Nanobody swaps against a bacterial nucleotidyltransferase domain-containing protein

Target sequence: MVDATVMSAIRAYLDQVREAGIHVSRAVLFGSHARGQGGPDSDIDLVVIAPEFDPRPDRELVRRLWRVRATSDSRIEPIAAGVRQWEREDGSALLELARREGVEVG

Starting nanobody, numbered sequentially along its chain: QVQLQESGGGLVQAGGSLRLSCAASGSITPDDNYGWYRQAPGKQRELVAVIYGERTGYADSVKGRFTISRDNAKNTVYLQMDSLRPEDTAVYYCNADNIRVGAAVYWGQGTQVTVSS

Predicted complex (target, then binder):
């Protein structure tokens, strides 16, 4: 199970992303925290899914995710994905790992 | 502008080992994510392993037997395959992307691995 403090950090981050003008529709946690094996120093690997990221995220929007992270929780490693990009096989191994092993949050 | 070339495939007995290499050239950087996929005859291509930063991920079918790694000085990604089984027989493809900055996905041409009983 995902630790409650990790879930709280994710929700606070996503609220700040929304306040920054990104319409997050879904978010997917993957990696050690999704498996219940994360420690307090483990990265929080988080796919942030929003229509602004279709067809592929541009650099300015990716930078915005990292700026929000800087004022939230430094363990968060955000990965931008479009809504349509997330729904199709696009060849990205990292997104495919997240689709297979991730836990929807948020 | 990015080229990936797999090597190291071949015929091996069940229980044996192979090491696949994926040499990258062109505009690839250390920040790129790398994956290994495989496709057996009559089946869909499936994810085998991914390396991103200092972390890795594996398909359940290969956990504990396969190890992905990279050597940034050589721009090369490896797949060490141990305890091979006949069901591991497939064409193995490496790919690369940097989804954090919206880079395109690049694929190699593939290398055949055949595991005989």
């Amino acid at each position: 199970m995902v630790d409650a403090t990790v879930m709280s950090a994710i929700r606070a981050y996503l609220d700040q992303v929304r306040e920054a003008g990104i319409h997050v529709s879904r978010a997917v946690l993957f990696g050690s925290h999704a498996r219940g094996q994360g420690g307090p120093d483990s990265d929080i690997d988080l796919v942030v899914i929003a229509p602004e990221f279709d067809p592929r995220p541009d650099r300015e929007l990716v930078r915005r995710l990292w700026r929000v992270r800087a004022t939230s929780d430094s363990r968060i490693e955000p990965i931008a994905a479009g809504v349509r990009q997330w729904e199709r096989e696009d060849g990205s191994a990292l997104l495919e790992l997240a689709r297979r092993e991730g836990v929807e949050v948020g | 502008q990015v080229q990936l070339q797999e090597s190291g495939g071949g015929l091996v007995q069940a229980g044996g080992s192979l090491r696949l290499s994926c040499a990258a050239s062109g505009s690839i950087t250390p920040d790129d994510n790398y994956g290994w996929y495989r496709q057996a005859p009559g089946k869909q291509r499936e994810l085998v392993a991914v390396i991103y930063g200092e972390r890795t991920g594996y398909a359940d079918s290969v956990k504990g037997r396969f190890t992905i790694s990279r050597d940034n000085a050589k721009n090369t990604v490896y797949l060490q395959m141990d305890s091979l089984r006949p069901e591991d027989t497939a064409v193995y493809y490496c790919n690369a992307d940097n989804i954090r900055v919206g880079a395109a996905v690049y694929w190699g041409q593939g290398t055949q691995v055949t595991v005989s009983s």

All structures and outcomes here are computed predictions, and no affinity has been measured.

Q: The binder's R55, in CDR2, forms salt bridges with the target's D43 and D45. What does swapping R to K at position 55 do?

A: Predicted binding is stronger, and this mutant becomes the parent sequence. K55 keeps both bridges, and the binder's framework Y37 gains a hydrogen bond to the target's G91 backbone. Lysine's compact charged tip may fit the acidic pair better.

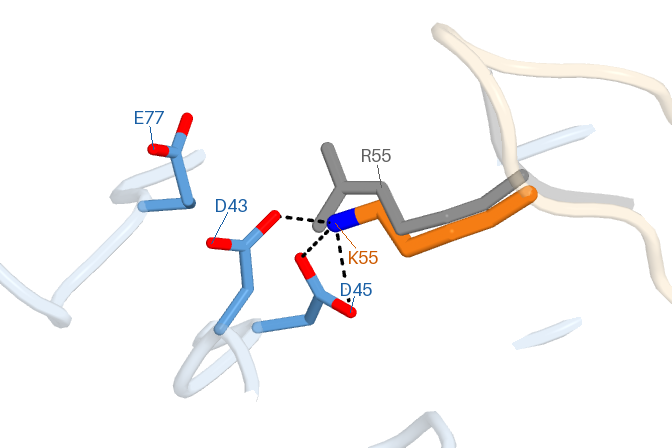
R to K at position 55 beside target D43, D45 and E77, with the old side chain gray, the new one orange and target residues blue. Here and below, any dashes link polar atoms that lie close in one sampled model; only those that persist from model to model count as bonds in the text.

Q: Binder Y52 in CDR2 lies against target F30, L94 and L97. In CDR3, D97 hydrogen-bonds to target S92, and I99 touches target I79 and L95. What follows from Y to P at position 52, D to F at 97 and I to L at 99?

A: The mutant ranks far worse, with no reliable placement on the target. Losing the aromatic ring from a hydrophobic patch is a plausible cause, though the three swaps cannot be separated.

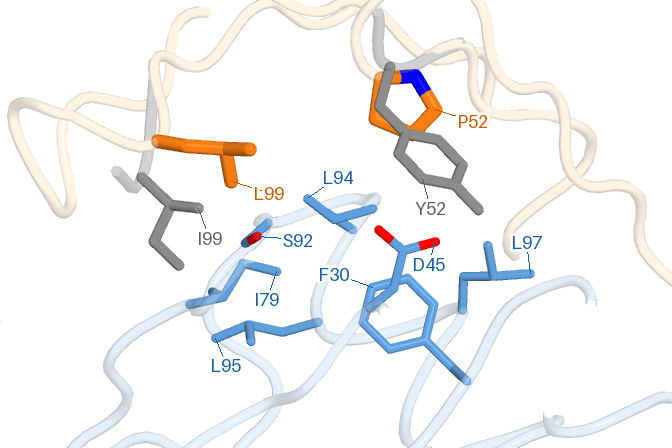
Y to P at position 52 and I to L at 99, overlaid on the parent's pose near target F30, I79, L94 and L97.

Q: The binder's G35, in CDR1, just grazes target A93. How does G to L at position 35 fare?

A: It is predicted to be severely damaging, leaving no trustworthy model of the complex. There is probably too little room here for leucine.

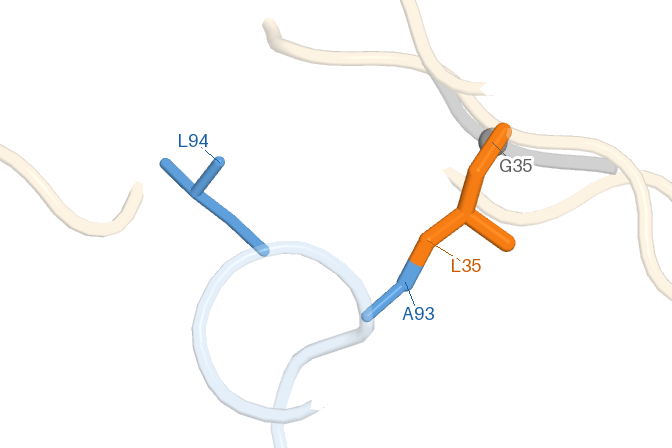
G to L at position 35, near target A93 and L94.

Q: Binder Y52 still meets target F30, L94 and L97, and binder D97 still bonds to target S92. What about Y to W at position 52 with D to S at 97?

A: Computed binding goes up, and both swaps enter the parent sequence. W52 keeps the hydrophobic contacts and hydrogen-bonds to target D45, while S97 only brushes S92. Tryptophan's broad ring and NH group seem suited to a greasy patch edged by an acid, although serine may also contribute.

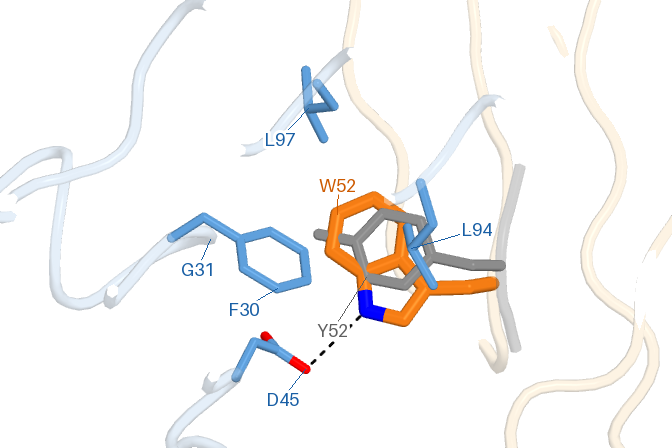
Y to W at position 52, among target F30, D45, L94 and L97.

Q: The binder's A103, in CDR3, lightly touches target R56. Does A to T at position 103 matter?

A: It is predicted to be tolerated, with little change, so the parent stays. Threonine's contact with R56 is just as faint, which may explain the indifference.

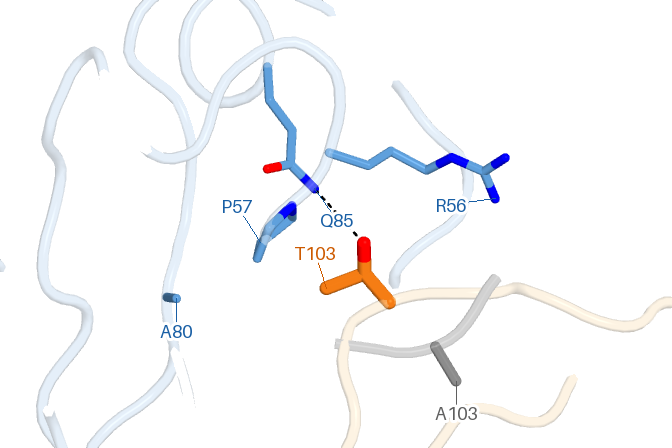
A to T at position 103, near target R56, P57 and Q85.

Q: Binder N33 in CDR1 touches target L94, while I99 and R100 in CDR3 rest against target I79 and W66, respectively. What comes of N to A at position 33, I to A at 99 and R to I at 100?

A: The mutant ranks about the same and is not kept. A33 still meets L94, A99 skims I79 and L94, and I100 touches target V62. None of the old side chains appears essential.

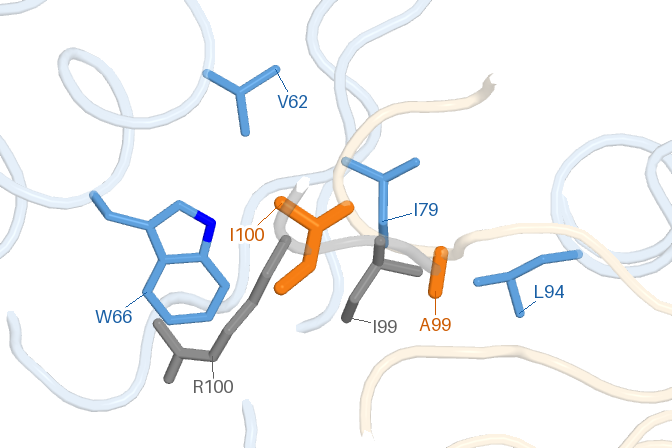
I to A at position 99 and R to I at 100, near target V62, W66, I79 and L94.

Q: Binder N33 contacts target L94, G102 in CDR3 grazes target P57 and V62, and A103 grazes target R56. How do N to S at position 33, G to P at 102 and A to T at 103 fare together?

A: This is expected to be a stronger binder, and it becomes the parent. S33 keeps L94 and T103 leans on R56. P102 nestles against target I79 and L95, with a backbone hydrogen bond to target Q85. Binder V101 now reaches P57 and V62, and the backbones of binder R100 and target A80 hydrogen-bond. Proline may stiffen the loop in a useful shape, but it was not tried alone.

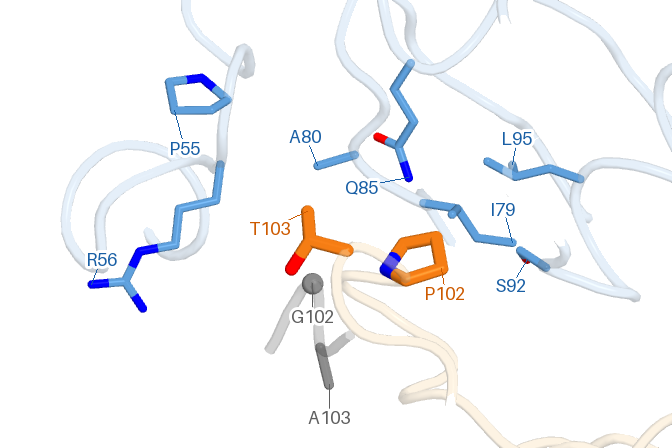
G to P at position 102 and A to T at 103, with the old binder overlaid on the new pose near target R56, I79, Q85 and L95.

Q: Binder K55 pairs with target D43 and D45. What is the effect of V to replace it, a swap of K to V at position 55?

A: Computed binding goes down sharply. Valine makes neither salt bridge, the binder shifts, and its W52 loses the hydrogen bond to D45. A short, uncharged side chain apparently cannot hold the acidic pair.

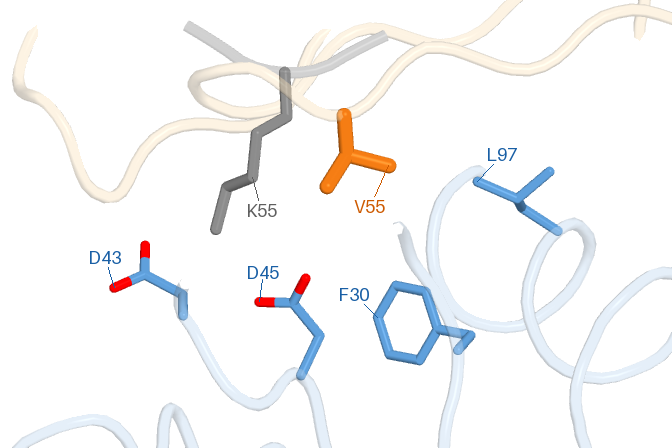
K to V at position 55, near target F30, D43, D45 and L97.

Q: In CDR3, S97 brushes target S92, I99 touches target L94, and P102 meets target I79, L95 and Q85. What happens with S to L at position 97, I to M at 99 and P to Y at 102?

A: Predicted binding is much weaker. Binder L97 and M99 find hydrophobic partners and Y102 hydrogen-bonds to target R56, but the loop loses its bond to target A80 and its contacts with P57 and V62. Those arrived with the proline, so its removal may be responsible.

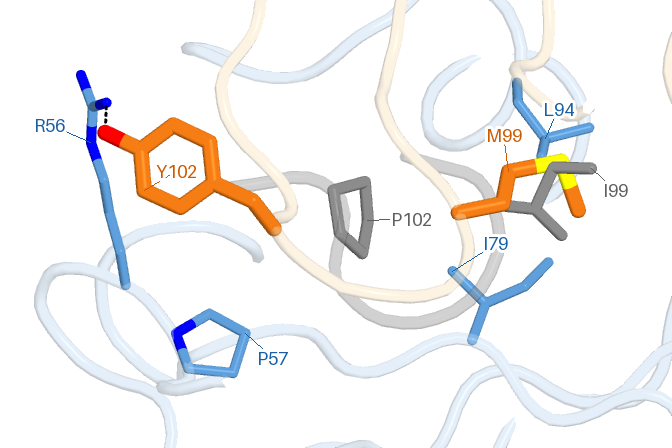
P to Y at position 102 and I to M at 99, with the old binder overlaid on the new pose near target R56, P57, I79 and L94.

Q: Binder I28 and Y34, in CDR1, make no lasting contact, while T103 leans on target R56. What about I to V at position 28, Y to F at 34 and T to A at 103?

A: Computed binding is essentially level, and the parent is retained. The conservative CDR1 swaps stay off the target, and alanine still reaches R56, so the interface changes little.

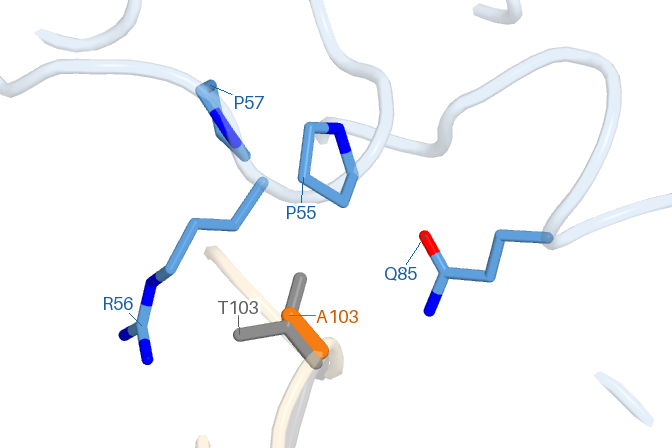
T to A at position 103, near target P55, R56 and P57.

Q: Binder I99 touches target L94 and T103 touches target R56, while the neighboring A104 has no steady partner. What results from I to A at position 99, T to V at 103 and A to D at 104?

A: The combination is predicted to be advantageous and becomes the parent sequence. A99 only skims target I79 and L94, V103 stays against R56, and D104 forms a salt bridge with that arginine. The new charge pair is the likeliest explanation, though no mutant isolates it.

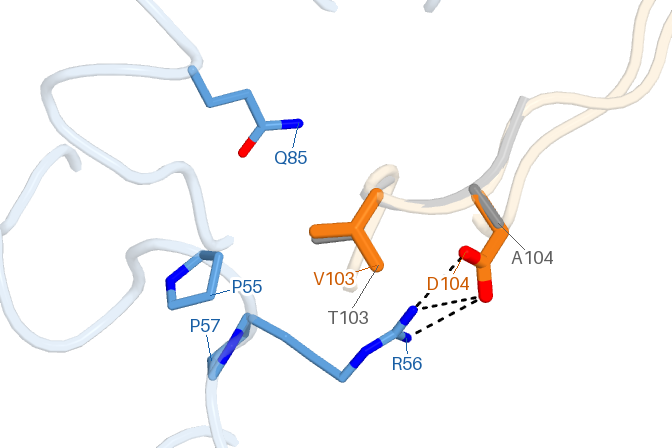
T to V at position 103 and A to D at 104, near target R56, P57 and Q85.

Q: Binder W52 covers target F30, D45, L94 and L97, and Y58, also in CDR2, grazes target L97 and E101. How do W to R at position 52 and Y to K at 58 perform?

A: They rank far worse. R52 makes a salt bridge with D45 and keeps L94 but gives up F30 and L97, while K58 finds no partner. An extra charge pair seems a poor trade for the ring's hydrophobic coverage.

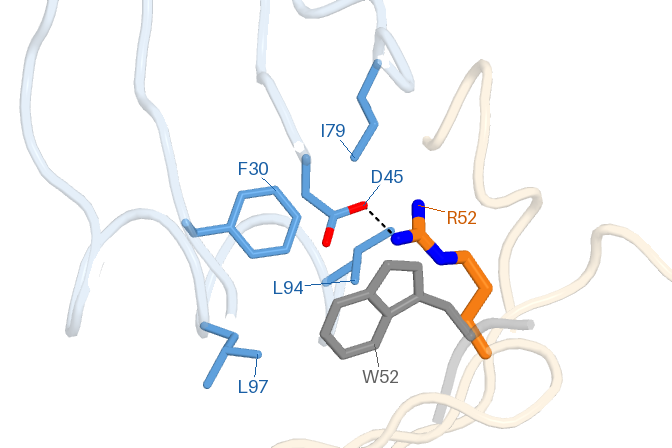
W to R at position 52, among target F30, D45, L94 and L97.

Q: Binder A59, in CDR2, has no regular contact. Binder R100 rests on target W66 and bonds through its backbone to target A80. What do A to D at position 59 and R to V at 100 bring?

A: The pair is predicted to be neutral and is not adopted. V100 preserves both contacts. D59 forms a salt bridge with the target's own R100, yet no net gain follows, and the contacts do not show why.

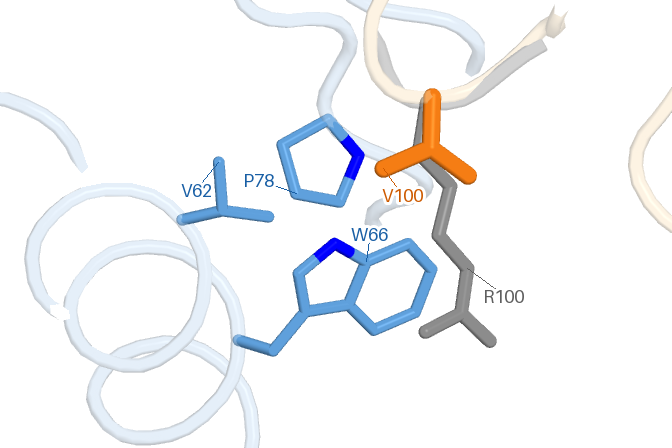
R to V at position 100, near target V62, W66 and P78.

Q: Binder W52 spans the target's F30 patch and bonds to D45, while V103 touches target R56. What follows from W to Y at position 52 with V to G at 103?

A: A much weaker binder is expected. Tyrosine keeps the ring's hydrophobic partners but loses D45, and glycine lets go of R56. Either loss could matter, and the first fits the earlier gain with tryptophan.

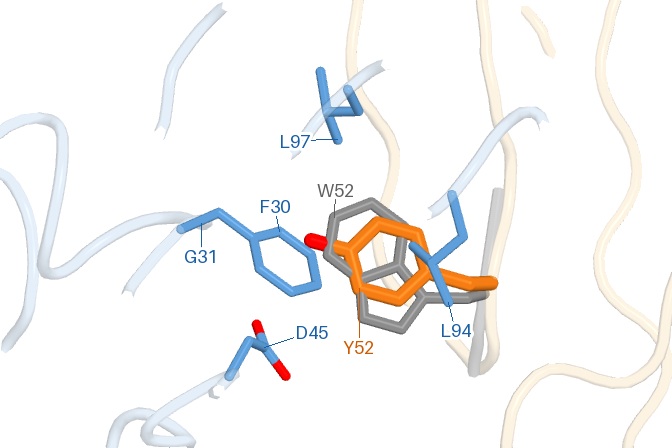
W to Y at position 52, among target F30, D45, L94 and L97.

Q: With binder W52 contacting target F30, D45, L94 and L97, what does W to G at position 52 do alone?

A: Computed binding falls steeply. Glycine makes no steady contact, and binder K55 loses its bridge to target D43. The ring therefore seems both to cover the patch and to help position its neighbor.

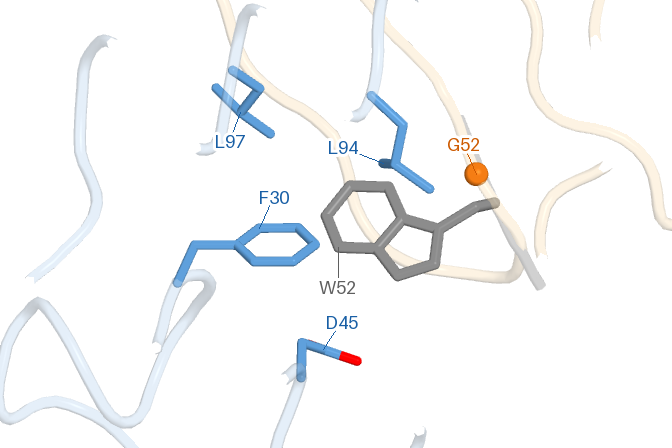
W to G at position 52, near target F30, D45, L94 and L97.

Q: In CDR2, V50 sits against target A93, L94 and L97, and T56 grazes target R35. In CDR3, V101 meets target P57 and V62. What about V to Q at position 50, T to Y at 56 and V to Y at 101?

A: These are predicted to be highly damaging, and no binding arrangement emerges with confidence. Polar glutamine may suit the hydrophobic helix poorly, or either tyrosine may crowd the interface.

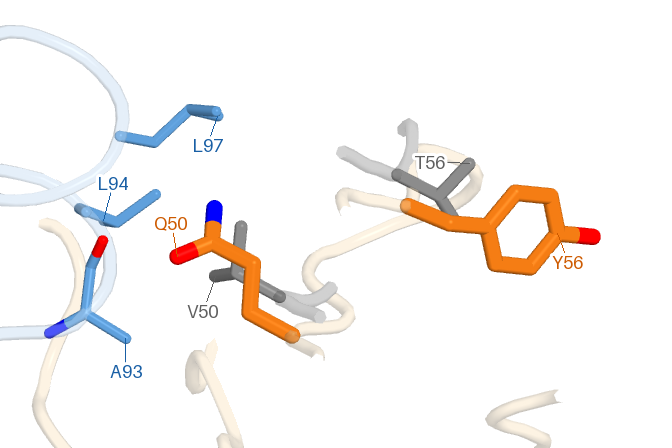
V to Q at position 50 and T to Y at 56, with target A93, L94 and L97.

Q: Binder Y58 brushes target L97 and E101, and binder R100 contacts target W66 and A80. How do Y to S at position 58 and R to W at 100 fare?

A: Predicted binding hardly moves, so the parent stands. S58 makes the same light contacts, and W100 keeps the old ones while adding target E77 and I79. More contact does not necessarily improve a design.

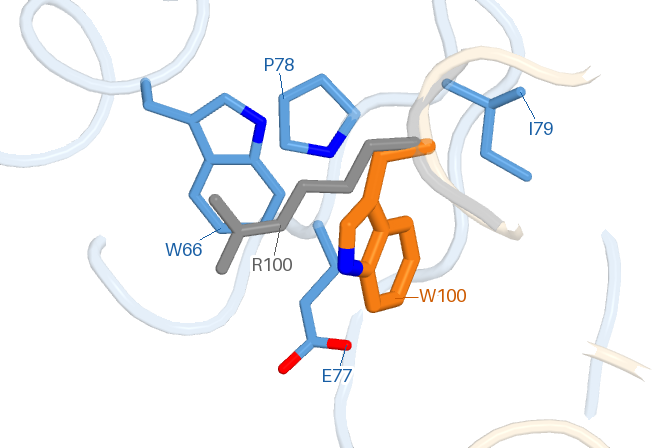
R to W at position 100, near target W66, E77, P78 and I79.

Q: Binder G57, in CDR2, grazes target L97, binder R100 lies on target W66, and D104 pairs with target R56. What comes of G to V at position 57, R to G at 100 and D to S at 104?

A: The mutant ranks much worse. V57 presses on L97, G100 keeps the backbone bond to target A80 but loses W66, and S104 cannot replace the salt bridge. Either loss, or strain from replacing glycine 57, could account for the drop.

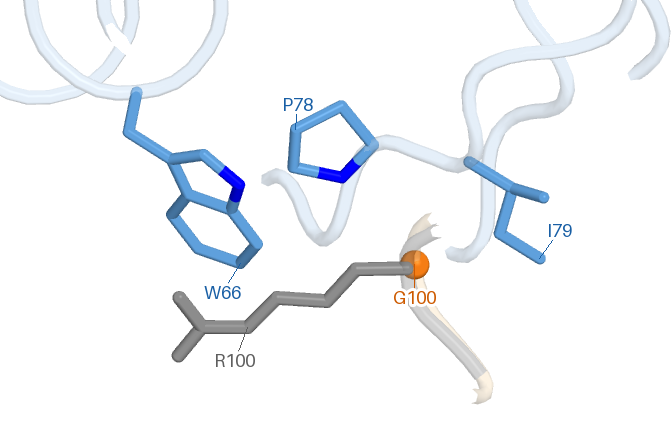
R to G at position 100, near target W66, P78 and I79.

Q: Binder K55 bridges target D43 and D45, and Y58 lightly touches target L97 and E101. What happens with K to L at position 55 and Y to I at 58?

A: Predicted binding is weaker. L55 turns to target F30 and L97, I58 makes no lasting contact, and binder W52 loses its bond to D45. As with valine, hydrophobic bulk seems unable to stand in for the positive charge.

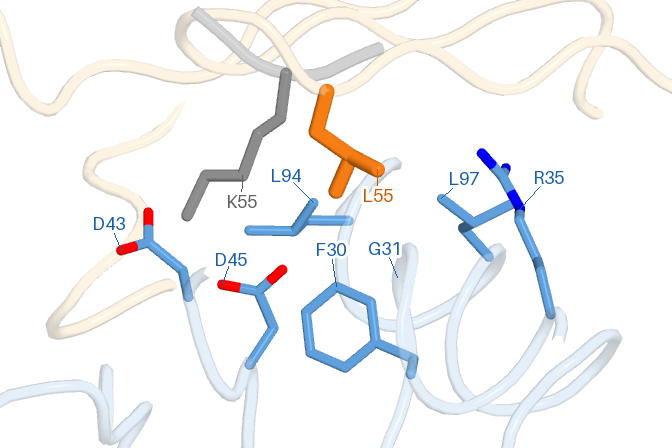
K to L at position 55, near target F30, D43, D45 and L97.

The best design overall is the parent sequence, which carries S33, W52, K55, S97, A99, P102, V103 and D104. It ranks far better than the start, and its interface is predicted with confidence.

Final sequence: QVQLQESGGGLVQAGGSLRLSCAASGSITPDDSYGWYRQAPGKQRELVAVIWGEKTGYADSVKGRFTISRDNAKNTVYLQMDSLRPEDTAVYYCNASNARVPVDVYWGQGTQVTVSS

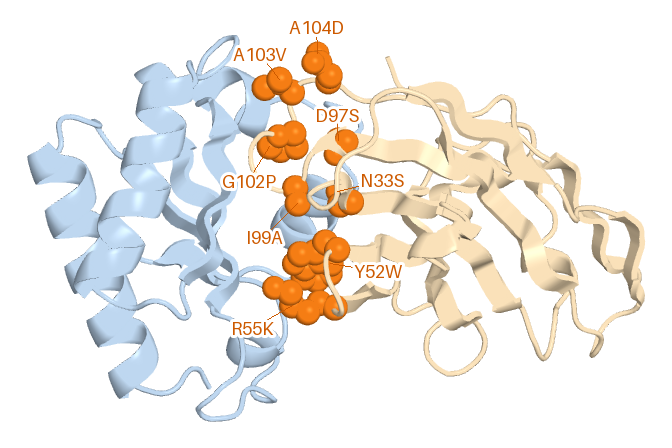
The final complex, with the target pale blue, the binder pale orange and side chains that differ from the start as orange spheres.

The predictions favor tryptophan at binder position 52, covering target F30, L94 and L97 while bonding to D45, and lysine at 55, pairing with D43 and D45. Hydrophobic L47 and V50 line the target's A93 to L97 helix, while binder Y37 and N95 bond to the target backbone at G91.

In CDR3, the favored designs have valine at 101 against target P57 and V62, proline at 102 against I79 and L95, and a small side chain at 103 followed by aspartate at 104 to meet R56, although the gains in this loop came from grouped swaps. Position 100 accepts several side chains, with its backbone bonding to target A80.

The predictions argue against leucine in place of binder G35, stripping the ring from 52 and removing the charge at 55. Less certainly, they discourage a polar residue at 50, glycine at 100 or 103, and giving up P102 or D104.